The target was a NF045616 family extracytoplasmic (lipo)protein from Acinetobacter, and the chain used here may be only one domain of it. Its sequence was: MKIYFLTILSSFFVLSIGCAQPINHELKIGIKNSDHLCLFTENSKTYLDETNSFLVFISEIQVQGGYIHIYSREYKNRKFPINEKDCIPIPLSAIKFNTPYSINLETNKNFTTDICVNNTENKIKVEYLVAGKLNCS

The site combined strands and loops. The strands supplied F54, L55, F57, H69, S72, E74, N104, E106 and N110, and the loops supplied I23, Y47, D49, E50, T51, S53, K76, T107, N108 and K109. It was therefore a mixed surface, with a few greasy side chains, several acids and many polar groups.

The binder was a nanobody, a single antibody domain that makes most of its contacts through three loops, CDR1 to CDR3. Both chains are numbered sequentially from their first residue. The starting binder was: QVKLEESGGGLVQAGRSLRLSCAASEHLDSLSRVGWFRQAPGKERESVAVIYVGYGYASYADSVKGRFTISRDNAKKTLYLQMNSLKPEDTAVYYCAALERGRPKFDSWGQGTQVTVSS

Co-folded model of the target and the binder:
């Protein structure tokens, strides 16, 4: 289980240790047109609230486990990306290769995954990071 | 279910400021989203300013950006809306609302506080 703190805000985040606190849901990441990440949830139970909006944010994972927020964008009145065909495209120019990121899509739930993007032999690949891993392979 | 109670509404001249407060029965950090909505006579209710609690991101309606500021005091379980440079078009009943974690929609609403902006 991956346990992370968001530390950029004055909000308190209670660390869940074996309690019934909700676990973040898995976010799926594809590659679109060799130049975009493609974010989707594969979760049909996801809801948009009355604002009809959701937030995407990306943080760089630090060697000591902290985060630096590098990207955020709110989407209003946009079809929620349950399926890959409806995904949110994020240009690869927003991130660095071989750098670990936490990618988050927040609505009434948080969908997250930790990744690196590698460019080896001119082929773009997404590496999913297992819980606790702070670096790319 | 969180209980919410607004205060601070009233009659105010255009160009002046007003601050709304919303007292909550639970800590705001336990919510997924919390914010302010308004409904003017004859219009649909609209979001004004809403926080994504997990990230701490404040979202504003285009009509209020740069004039209104949402904030919170977690220790007091209180949400605020600072409304500057008020216009007659800001006249509405203002509601505090919360979306609890795991819920599909905003299910907790205050009873509303009237804001009337005169020219």
């Amino acid at each position: 289980m991956k346990i992370y703190f968001l530390t950029i805000l004055s909000s308190f985040f209670v660390l869940s240790i074996g309690c019934a606190q909700p676990i973040n849901h898995e976010l799926k990441i594809g590659i679109k047109n060799s130049d975009h990440l493609c974010l989707f949830t594969e979760n049909s139970k996801t809801y948009l609230d009355e604002t009809n909006s959701f937030l995407v944010f990306i943080s760089e994972i630090q060697v000591q486990g902290g985060y630096i927020h590098i990207y955020s964008r709110e989407y209003k009145n946009r079809k929620f990306p349950i399926n890959e065909k409806d995904c949110i495209p994020i240009p690869l120019s927003a991130i660095k290769f071989n750098t670990p990121y936490s990618i988050n899509l927040e609505t009434n739930k948080n969908f997250t995954t930790d990744i690196c993007v590698n460019n080896t032999e001119n082929k773009i690949k997404v590496e999913y990071l297992v819980a606790g891993k702070l670096n790319c392979s | 279910q969180v209980k919410l109670e607004e205060s601070g509404g009233g009659l105010v001249q255009a160009g002046r400021s007003l601050r709304l407060s919303c007292a909550a029965s639970e800590h705001l950090d336990s919510l997924s989203r919390v914010g302010w909505f308004r409904q003017a006579p004859g219009k649909e209710r609209e979001s004004v300013a809403v926080i994504y609690v997990g990230y701490g991101y404040a979202s504003y309606a285009d009509s209020v950006k740069g004039r209104f500021t949402i904030s919170r005091d977690n220790a007091k379980k209180t949400l605020y809306l600072q409304m500057n440079s008020l216009k007659p078009e800001d006249t509405a009943v203002y509601y505090c609302a919360a979306l609890e974690r795991g819920r599909p929609k905003f299910d907790s609403w205050g009873q509303g506080t009237q804001v009337t902006v005169s020219s």

In that design, CDR1 contributed R33, which formed a salt bridge with target D49 and hydrogen bonds to target T51 and S53. CDR2 contributed Y52, Y55 and Y57, which lay against the strands, and S59, which hydrogen-bonded to target E74. CDR3 contributed L99, P104 and F106, which covered the loops around target Y47, D49 and N108.

Every structure and every change in binding described here was computed, not measured. Each trial started from the best design so far, called the baseline, and a swap was carried forward only if the prediction favored it.

Trial 1 was S32N, in CDR1. In the baseline, S32 made only marginal contact with target E106, T107 and N108. Consequence of S32N: weakened binding, by prediction. The model gave no reliable placement for N32, so the contacts do not explain the drop. The baseline kept S32.

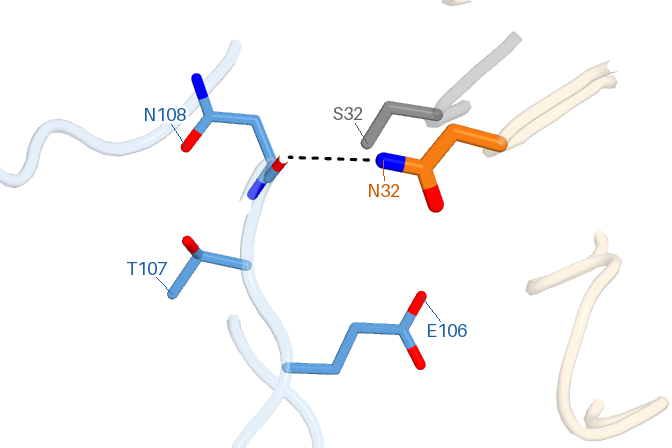
Close-up of S32N with target residues E106, T107 and N108; the old side chain is gray, the new one orange and the target's residues blue. Here and below, any dashes link polar atoms that lie close in one sampled model; the text goes by what most predictions agree on, which may be fewer bonds.

Trial 2 was S59K, at the end of CDR2, where S59 hydrogen-bonded to target E74. Entry: S59K, binder against the target, a large predicted regression from the baseline. No dependable contacts could be read for K59. Lysine's charge should have suited an acid like E74, so its much greater size is the likelier problem, though that is an inference. S59 stayed.

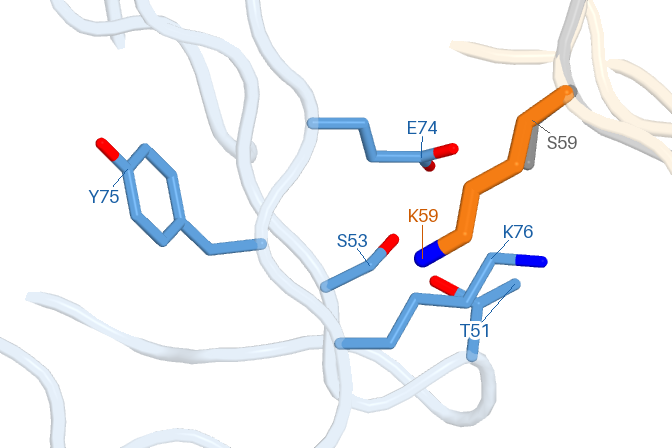
Close-up of S59K, laid onto the earlier design's pose, with target residues T51, S53, E74, Y75 and K76.

Trial 3 was Y57R, also in CDR2. Y57 packed against target L55 and E74. The way I see it, Y57R was a heavy loss for predicted binding. The position of R57 was too uncertain to describe. Arginine could in principle pair with E74, but it has no aromatic ring to lay against L55, which may be what was missed. Y57 stayed.

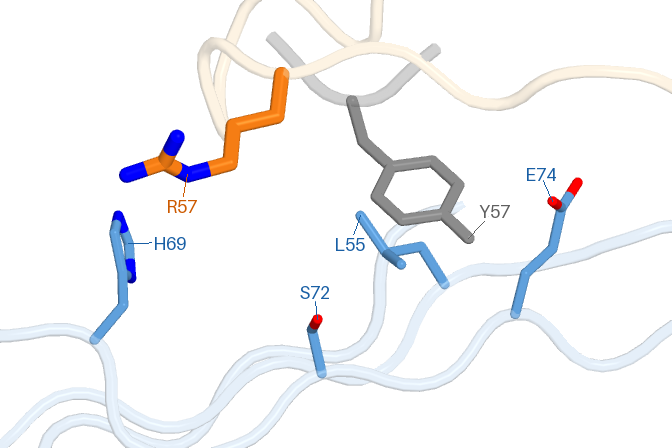
Close-up of Y57R with target residues L55, H69, S72 and E74.

Trial 4 was G54R, in the middle of CDR2. G54 has no side chain and only grazed target E106. The G54R variant looked, in the prediction, like a better binder than the baseline. R54 formed a salt bridge with E106 and packed against target N110. Elsewhere, binder R101 gained packing on target P22, while R33 lost its packing on T51. The likely reason is simple: a positive charge now met a negative one where there had been no side chain. R54 was carried forward.

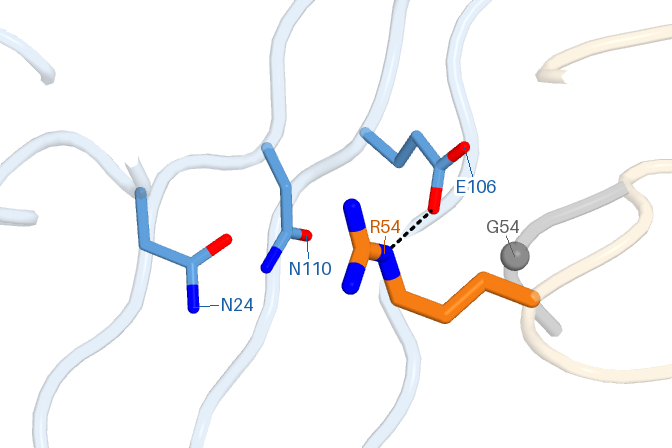
Close-up of G54R with target residues N24, E106 and N110.

Trial 5 was Y55H, next door in CDR2. In the new baseline, Y55 packed on target L55, F57, N104 and E106 and hydrogen-bonded to N104 and N110. Consequence of Y55H: binding preserved, more or less, by prediction. H55 packed on the same four residues and exchanged the two asparagine hydrogen bonds for one to E106. Histidine is also a flat aromatic, which may be why so little changed. With no gain predicted, Y55 stayed.

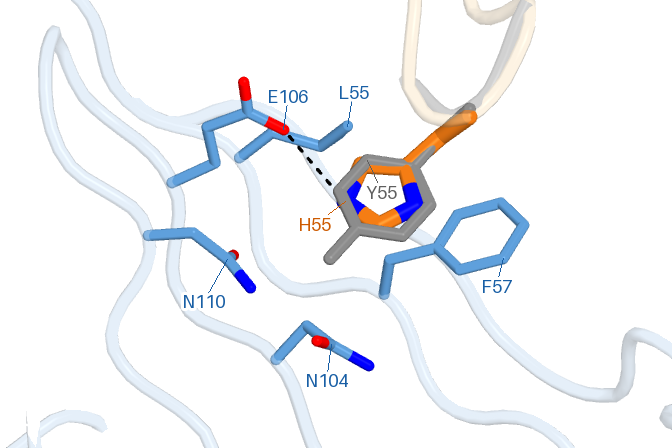
Close-up of Y55H with target residues L55, F57, N104, E106 and N110.

Trial 6 was R33H, in CDR1. R33 held its salt bridge with target D49 and a hydrogen bond to T51. Entry: R33H, binder against the target, a large predicted regression from the baseline. The model did not settle on contacts for H33. Histidine is shorter than arginine and mostly uncharged at neutral pH, so the pairing with D49 was probably lost or weakened. R33 stayed.

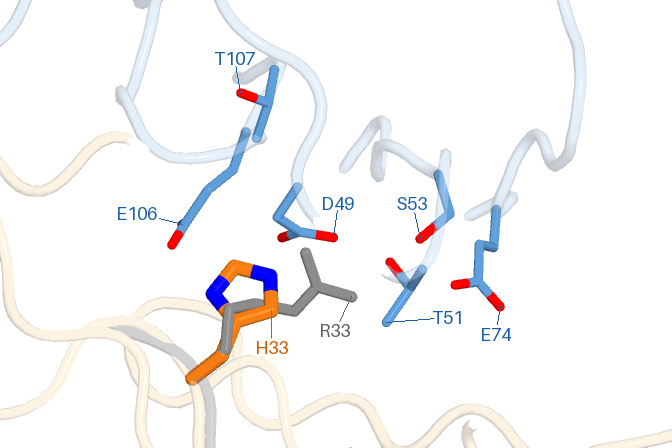
Close-up of R33H, laid onto the earlier design's pose, with target residues D49, T51, S53, E74, E106 and T107.

Trial 7 was L99Y, at the start of CDR3, where L99 packed on target D49 and N108. The way I see it, L99Y was a heavy loss for predicted binding. Y99 could not be placed with any certainty, and the contacts leave the result unexplained. L99 stayed.

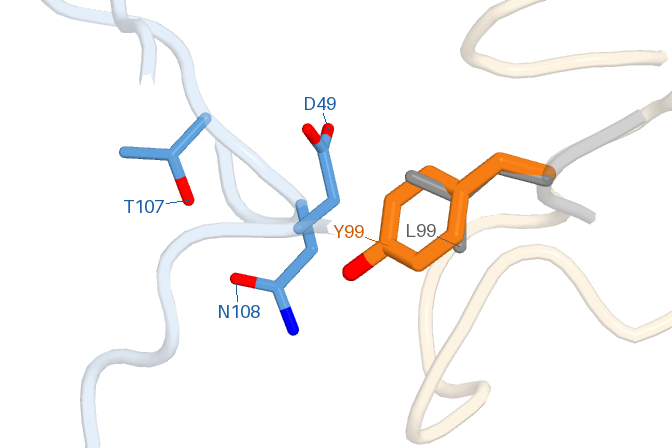
Close-up of L99Y, laid onto the earlier design's pose, with target residues D49, T107 and N108.

Trial 8 made three swaps together: V50H and S59K in CDR2, and P104N in CDR3. V50 lightly touched target T51, S59 hydrogen-bonded to E74, and P104 packed on Y47. The triple variant looked like a far worse binder than the baseline, again by prediction. None of the three new side chains had a trustworthy position. S59K had already been predicted to do great harm alone, so it may account for much of this, and the trial says little about H50 or N104. All three swaps were dropped.

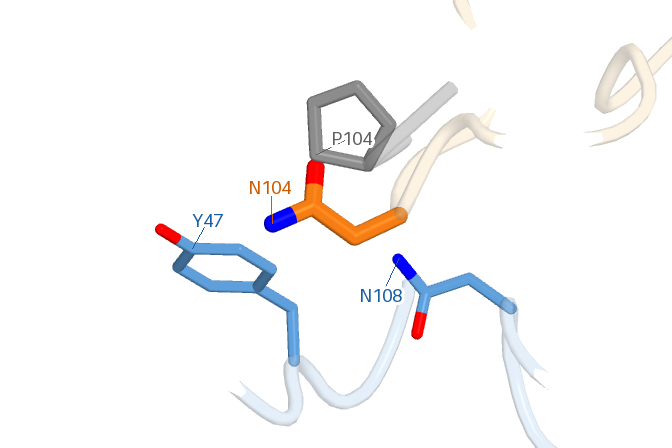
Close-up of P104N, laid onto the earlier design's pose, with target residues Y47 and N108.

Trial 9 joined S32T in CDR1 with L99V and F106L in CDR3. S32 now hydrogen-bonded to target E106, L99 packed on D49 and N108, and F106 packed on D49, E50 and T51 while its backbone hydrogen-bonded to E50. Consequence of the three swaps: much weaker binding, by prediction. T32 packed on E106 and N108 without the hydrogen bond, V99 kept only N108, and L106 kept D49 and E50 but lost T51 and the backbone bond. The smaller side chains at 99 and 106 probably covered less of the target, but the blame cannot be divided. The baseline was unchanged.

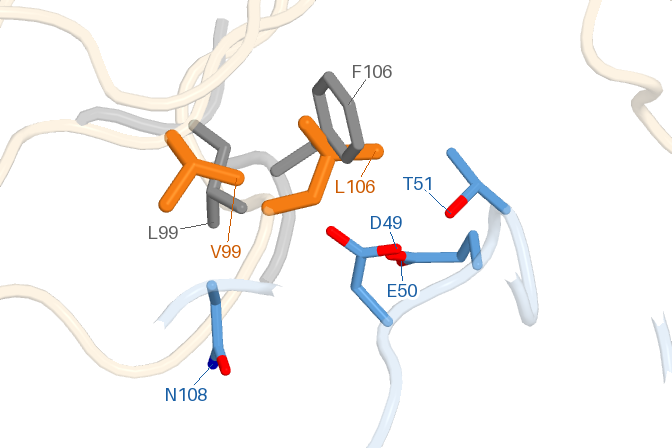
Close-up of F106L and L99V with target residues D49, E50, T51 and N108.

Trial 10 was Y57L. Y57 now packed on target L55, S72 and E74. Entry: Y57L, binder against the target, a predicted regression from the baseline. L57 packed on L55 and F57 but lost S72 and E74, and elsewhere Y52 lost packing on E106 and P104 lost Y47. Leucine is greasy but has neither a ring nor a hydroxyl, so it was probably a poorer match for this partly polar spot. Y57 stayed.

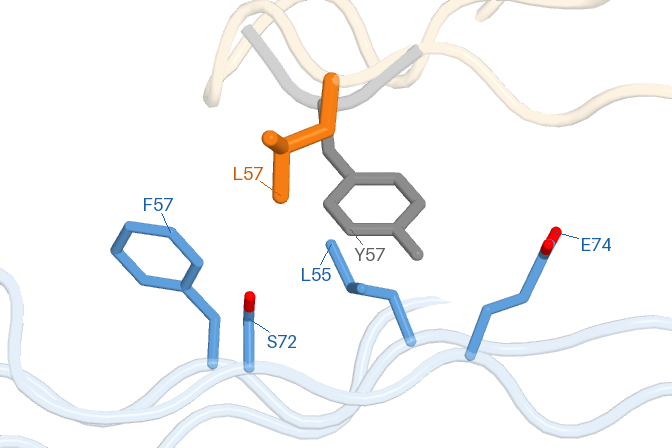
Close-up of Y57L with target residues L55, F57, S72 and E74.

Trial 11 was L99R. L99 still packed on target D49 and N108. The way I see it, L99R was a gain for predicted binding. R99 kept that packing and added salt bridges with D49 and E106, plus a hydrogen bond to the backbone of T107. R33 also gained contacts, while R54 gave up its salt bridge with E106. Placing a positive charge between two acids is the likely benefit. R99 was carried forward.

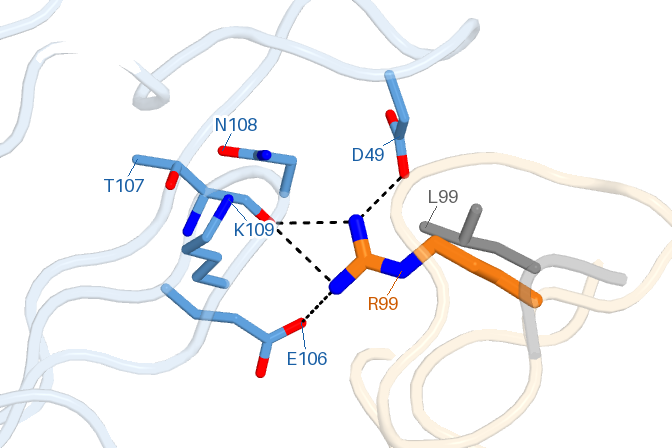
Close-up of L99R with target residues D49, E106, T107, N108 and K109.

Trial 12 was S59Y, at the serine that hydrogen-bonded to target E74. The S59Y variant looked, in the prediction, like a far worse binder than the baseline. Y59's contacts could not be resolved. Tyrosine also carries a hydroxyl, so size is again the likelier fault. S59 stayed.

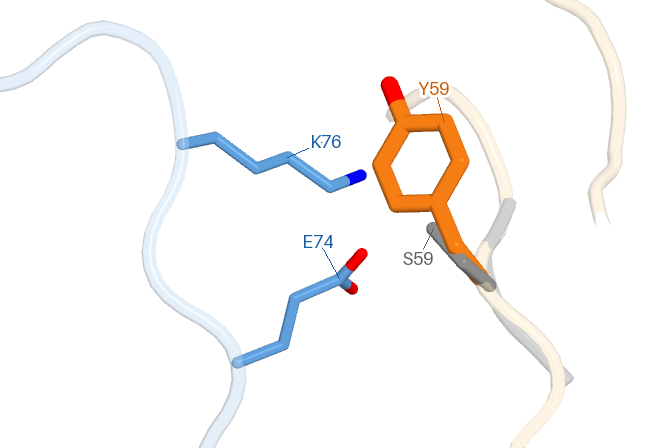
Close-up of S59Y, laid onto the earlier design's pose, with target residues E74 and K76.

Trial 13 combined Y57F in CDR2 with R99M and P104F in CDR3. Y57 packed on target L55, S72 and E74, R99 held its salt bridges with D49 and E106, and P104 packed on Y47. Consequence of the three swaps: much weaker binding, by prediction. No new contact was clear enough to report. Methionine is uncharged, so losing both salt bridges probably contributed, but the trial cannot separate the three. The baseline stood.

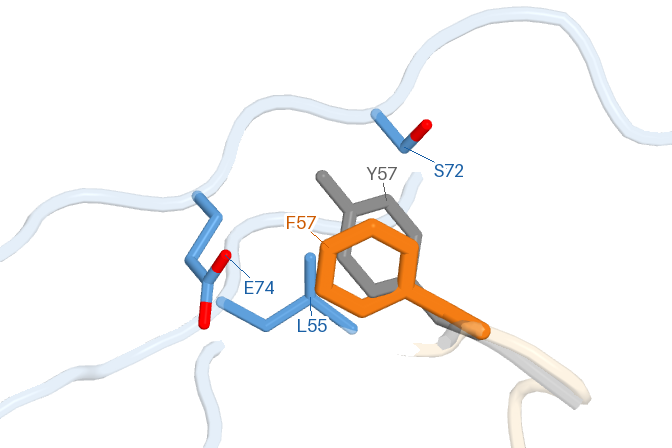
Close-up of Y57F, laid onto the earlier design's pose, with target residues L55, S72 and E74.

Trial 14 was F106Y, in CDR3. F106 packed on target D49, E50 and T51, with its backbone hydrogen-bonded to E50. Entry: F106Y, binder against the target, a predicted regression from the baseline. Y106 kept every one of those contacts. Small losses appeared elsewhere, with R33 no longer packing on D49 nor V50 on T51, but they do not clearly explain the result. F106 stayed.

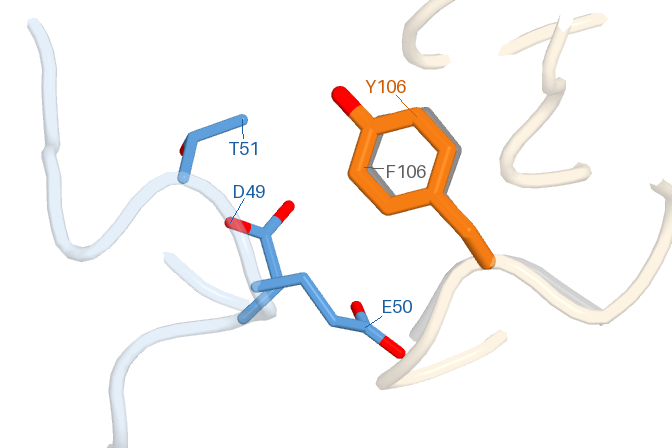
Close-up of F106Y with target residues D49, E50 and T51.

Trial 15 was S59F, again replacing the serine bonded to target E74. The way I see it, S59F was a heavy loss for predicted binding. F59 had no position worth trusting. Phenylalanine is bulky and cannot hydrogen-bond through its side chain, so either trait could have hurt. S59 stayed.

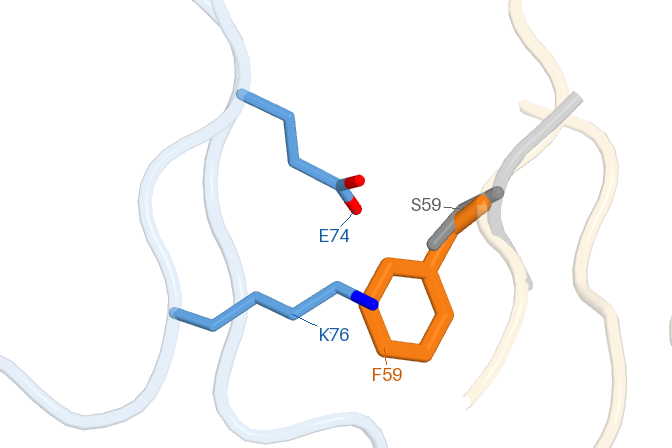
Close-up of S59F, laid onto the earlier design's pose, with target residues E74 and K76.

Trial 16 made three swaps: Y55A in CDR2, and R103S and P104D in CDR3. Y55 packed on target L55, F57, N104 and E106 and hydrogen-bonded to N110, R103 only brushed N108, and P104 packed on Y47. The triple variant looked, in the prediction, like a better binder than the baseline. A55 kept only F57, S103 still just brushed N108, and D104 hydrogen-bonded to Y47 and packed on N108. R54 gained packing on F57, while R33 and Y52 each exchanged or lost some hydrogen bonds. The polar contact made by D104 may have helped, but no variant isolated it. All three swaps were carried forward.

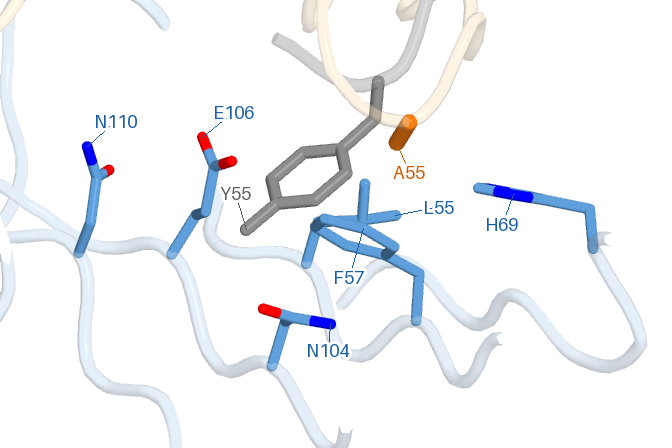
Close-up of Y55A with target residues L55, F57, H69, N104, E106 and N110.

Trial 17 was R33T. R33 now formed salt bridges with target D49 and E106 and hydrogen bonds to T51 and the backbone of T107. Consequence of R33T: much weaker binding, by prediction. T33 held no lasting contact with the target, and Y52 lost its contacts with T51 and S53. Threonine is short and uncharged, so it could not replace either salt bridge. R33 stayed.

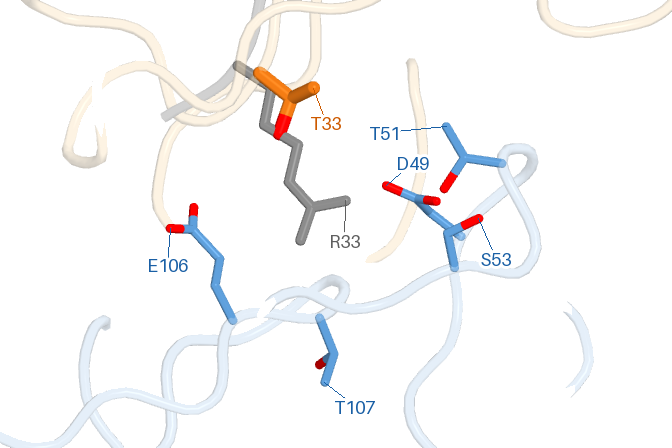
Close-up of R33T with target residues D49, T51, S53, E106 and T107.

Trial 18 combined R33K in CDR1, A55S in CDR2 and R99L in CDR3. R33 had the contacts just described, A55 packed on target F57, and R99 held a salt bridge with D49, hydrogen bonds to the backbones of T107 and N108, and packing on N108. Entry: the three swaps, binder against the target, a predicted regression from the baseline. K33 kept D49 and T51 but lost E106 and T107, S55 gained hydrogen bonding to E106, and L99 was left with packing alone. The whole binder also shifted, and F37, S47 and V50 lost contacts. Losing the charge at 99 probably mattered, but the shares cannot be separated. The baseline was unchanged.

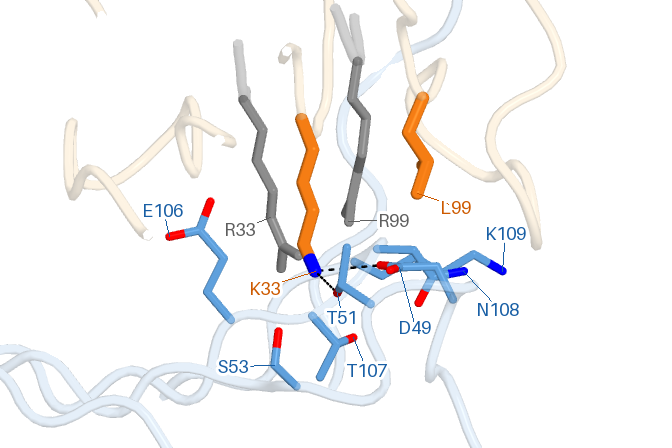
Close-up of R33K and R99L with target residues D49, T51, S53, E106, T107, N108 and K109.

The best design overall was therefore the one from trial 16, carrying G54R, Y55A, L99R, R103S and P104D. It was predicted to bind far better than the starting design. Its sequence was: QVKLEESGGGLVQAGRSLRLSCAASEHLDSLSRVGWFRQAPGKERESVAVIYVRAGYASYADSVKGRFTISRDNAKKTLYLQMNSLKPEDTAVYYCAARERGSDKFDSWGQGTQVTVSS

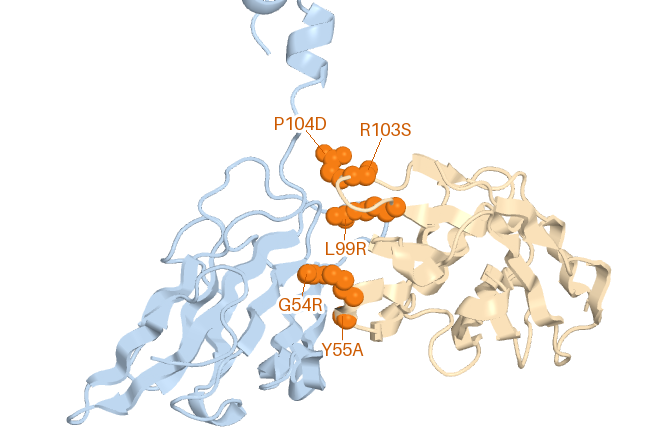
The whole final complex, with the target pale blue, the binder pale orange and the side chains that differ from the start shown as orange spheres.

What did the predictions favor against this target? Above all, positive charge facing its acids. Arginine at binder position 33 met D49 and E106; histidine and threonine there were each predicted to be far worse, and lysine appeared only in a losing trio. Arginine at 99 beat leucine in a direct comparison, while tyrosine did badly there. Arginine at 54 beat glycine, although its partners later shifted from E106 to N104 and F57.

Charge was no cure-all. Position 59, beside E74, favored a small serine, and lysine, tyrosine and phenylalanine all failed there, so bulk is the thing to avoid. Position 57 favored tyrosine, which touched both L55 and E74; arginine and leucine fell short, and phenylalanine was tried only in company. Position 106 favored phenylalanine over tyrosine, for reasons the contacts do not show.

Position 55 looked tolerant, since histidine matched tyrosine and alanine sat in a winning trio. Aspartate at 104 and serine at 103 came from that same trio, so their separate value remains open. Position 32 is best left as serine, since asparagine was predicted to weaken binding there, without a clear cause.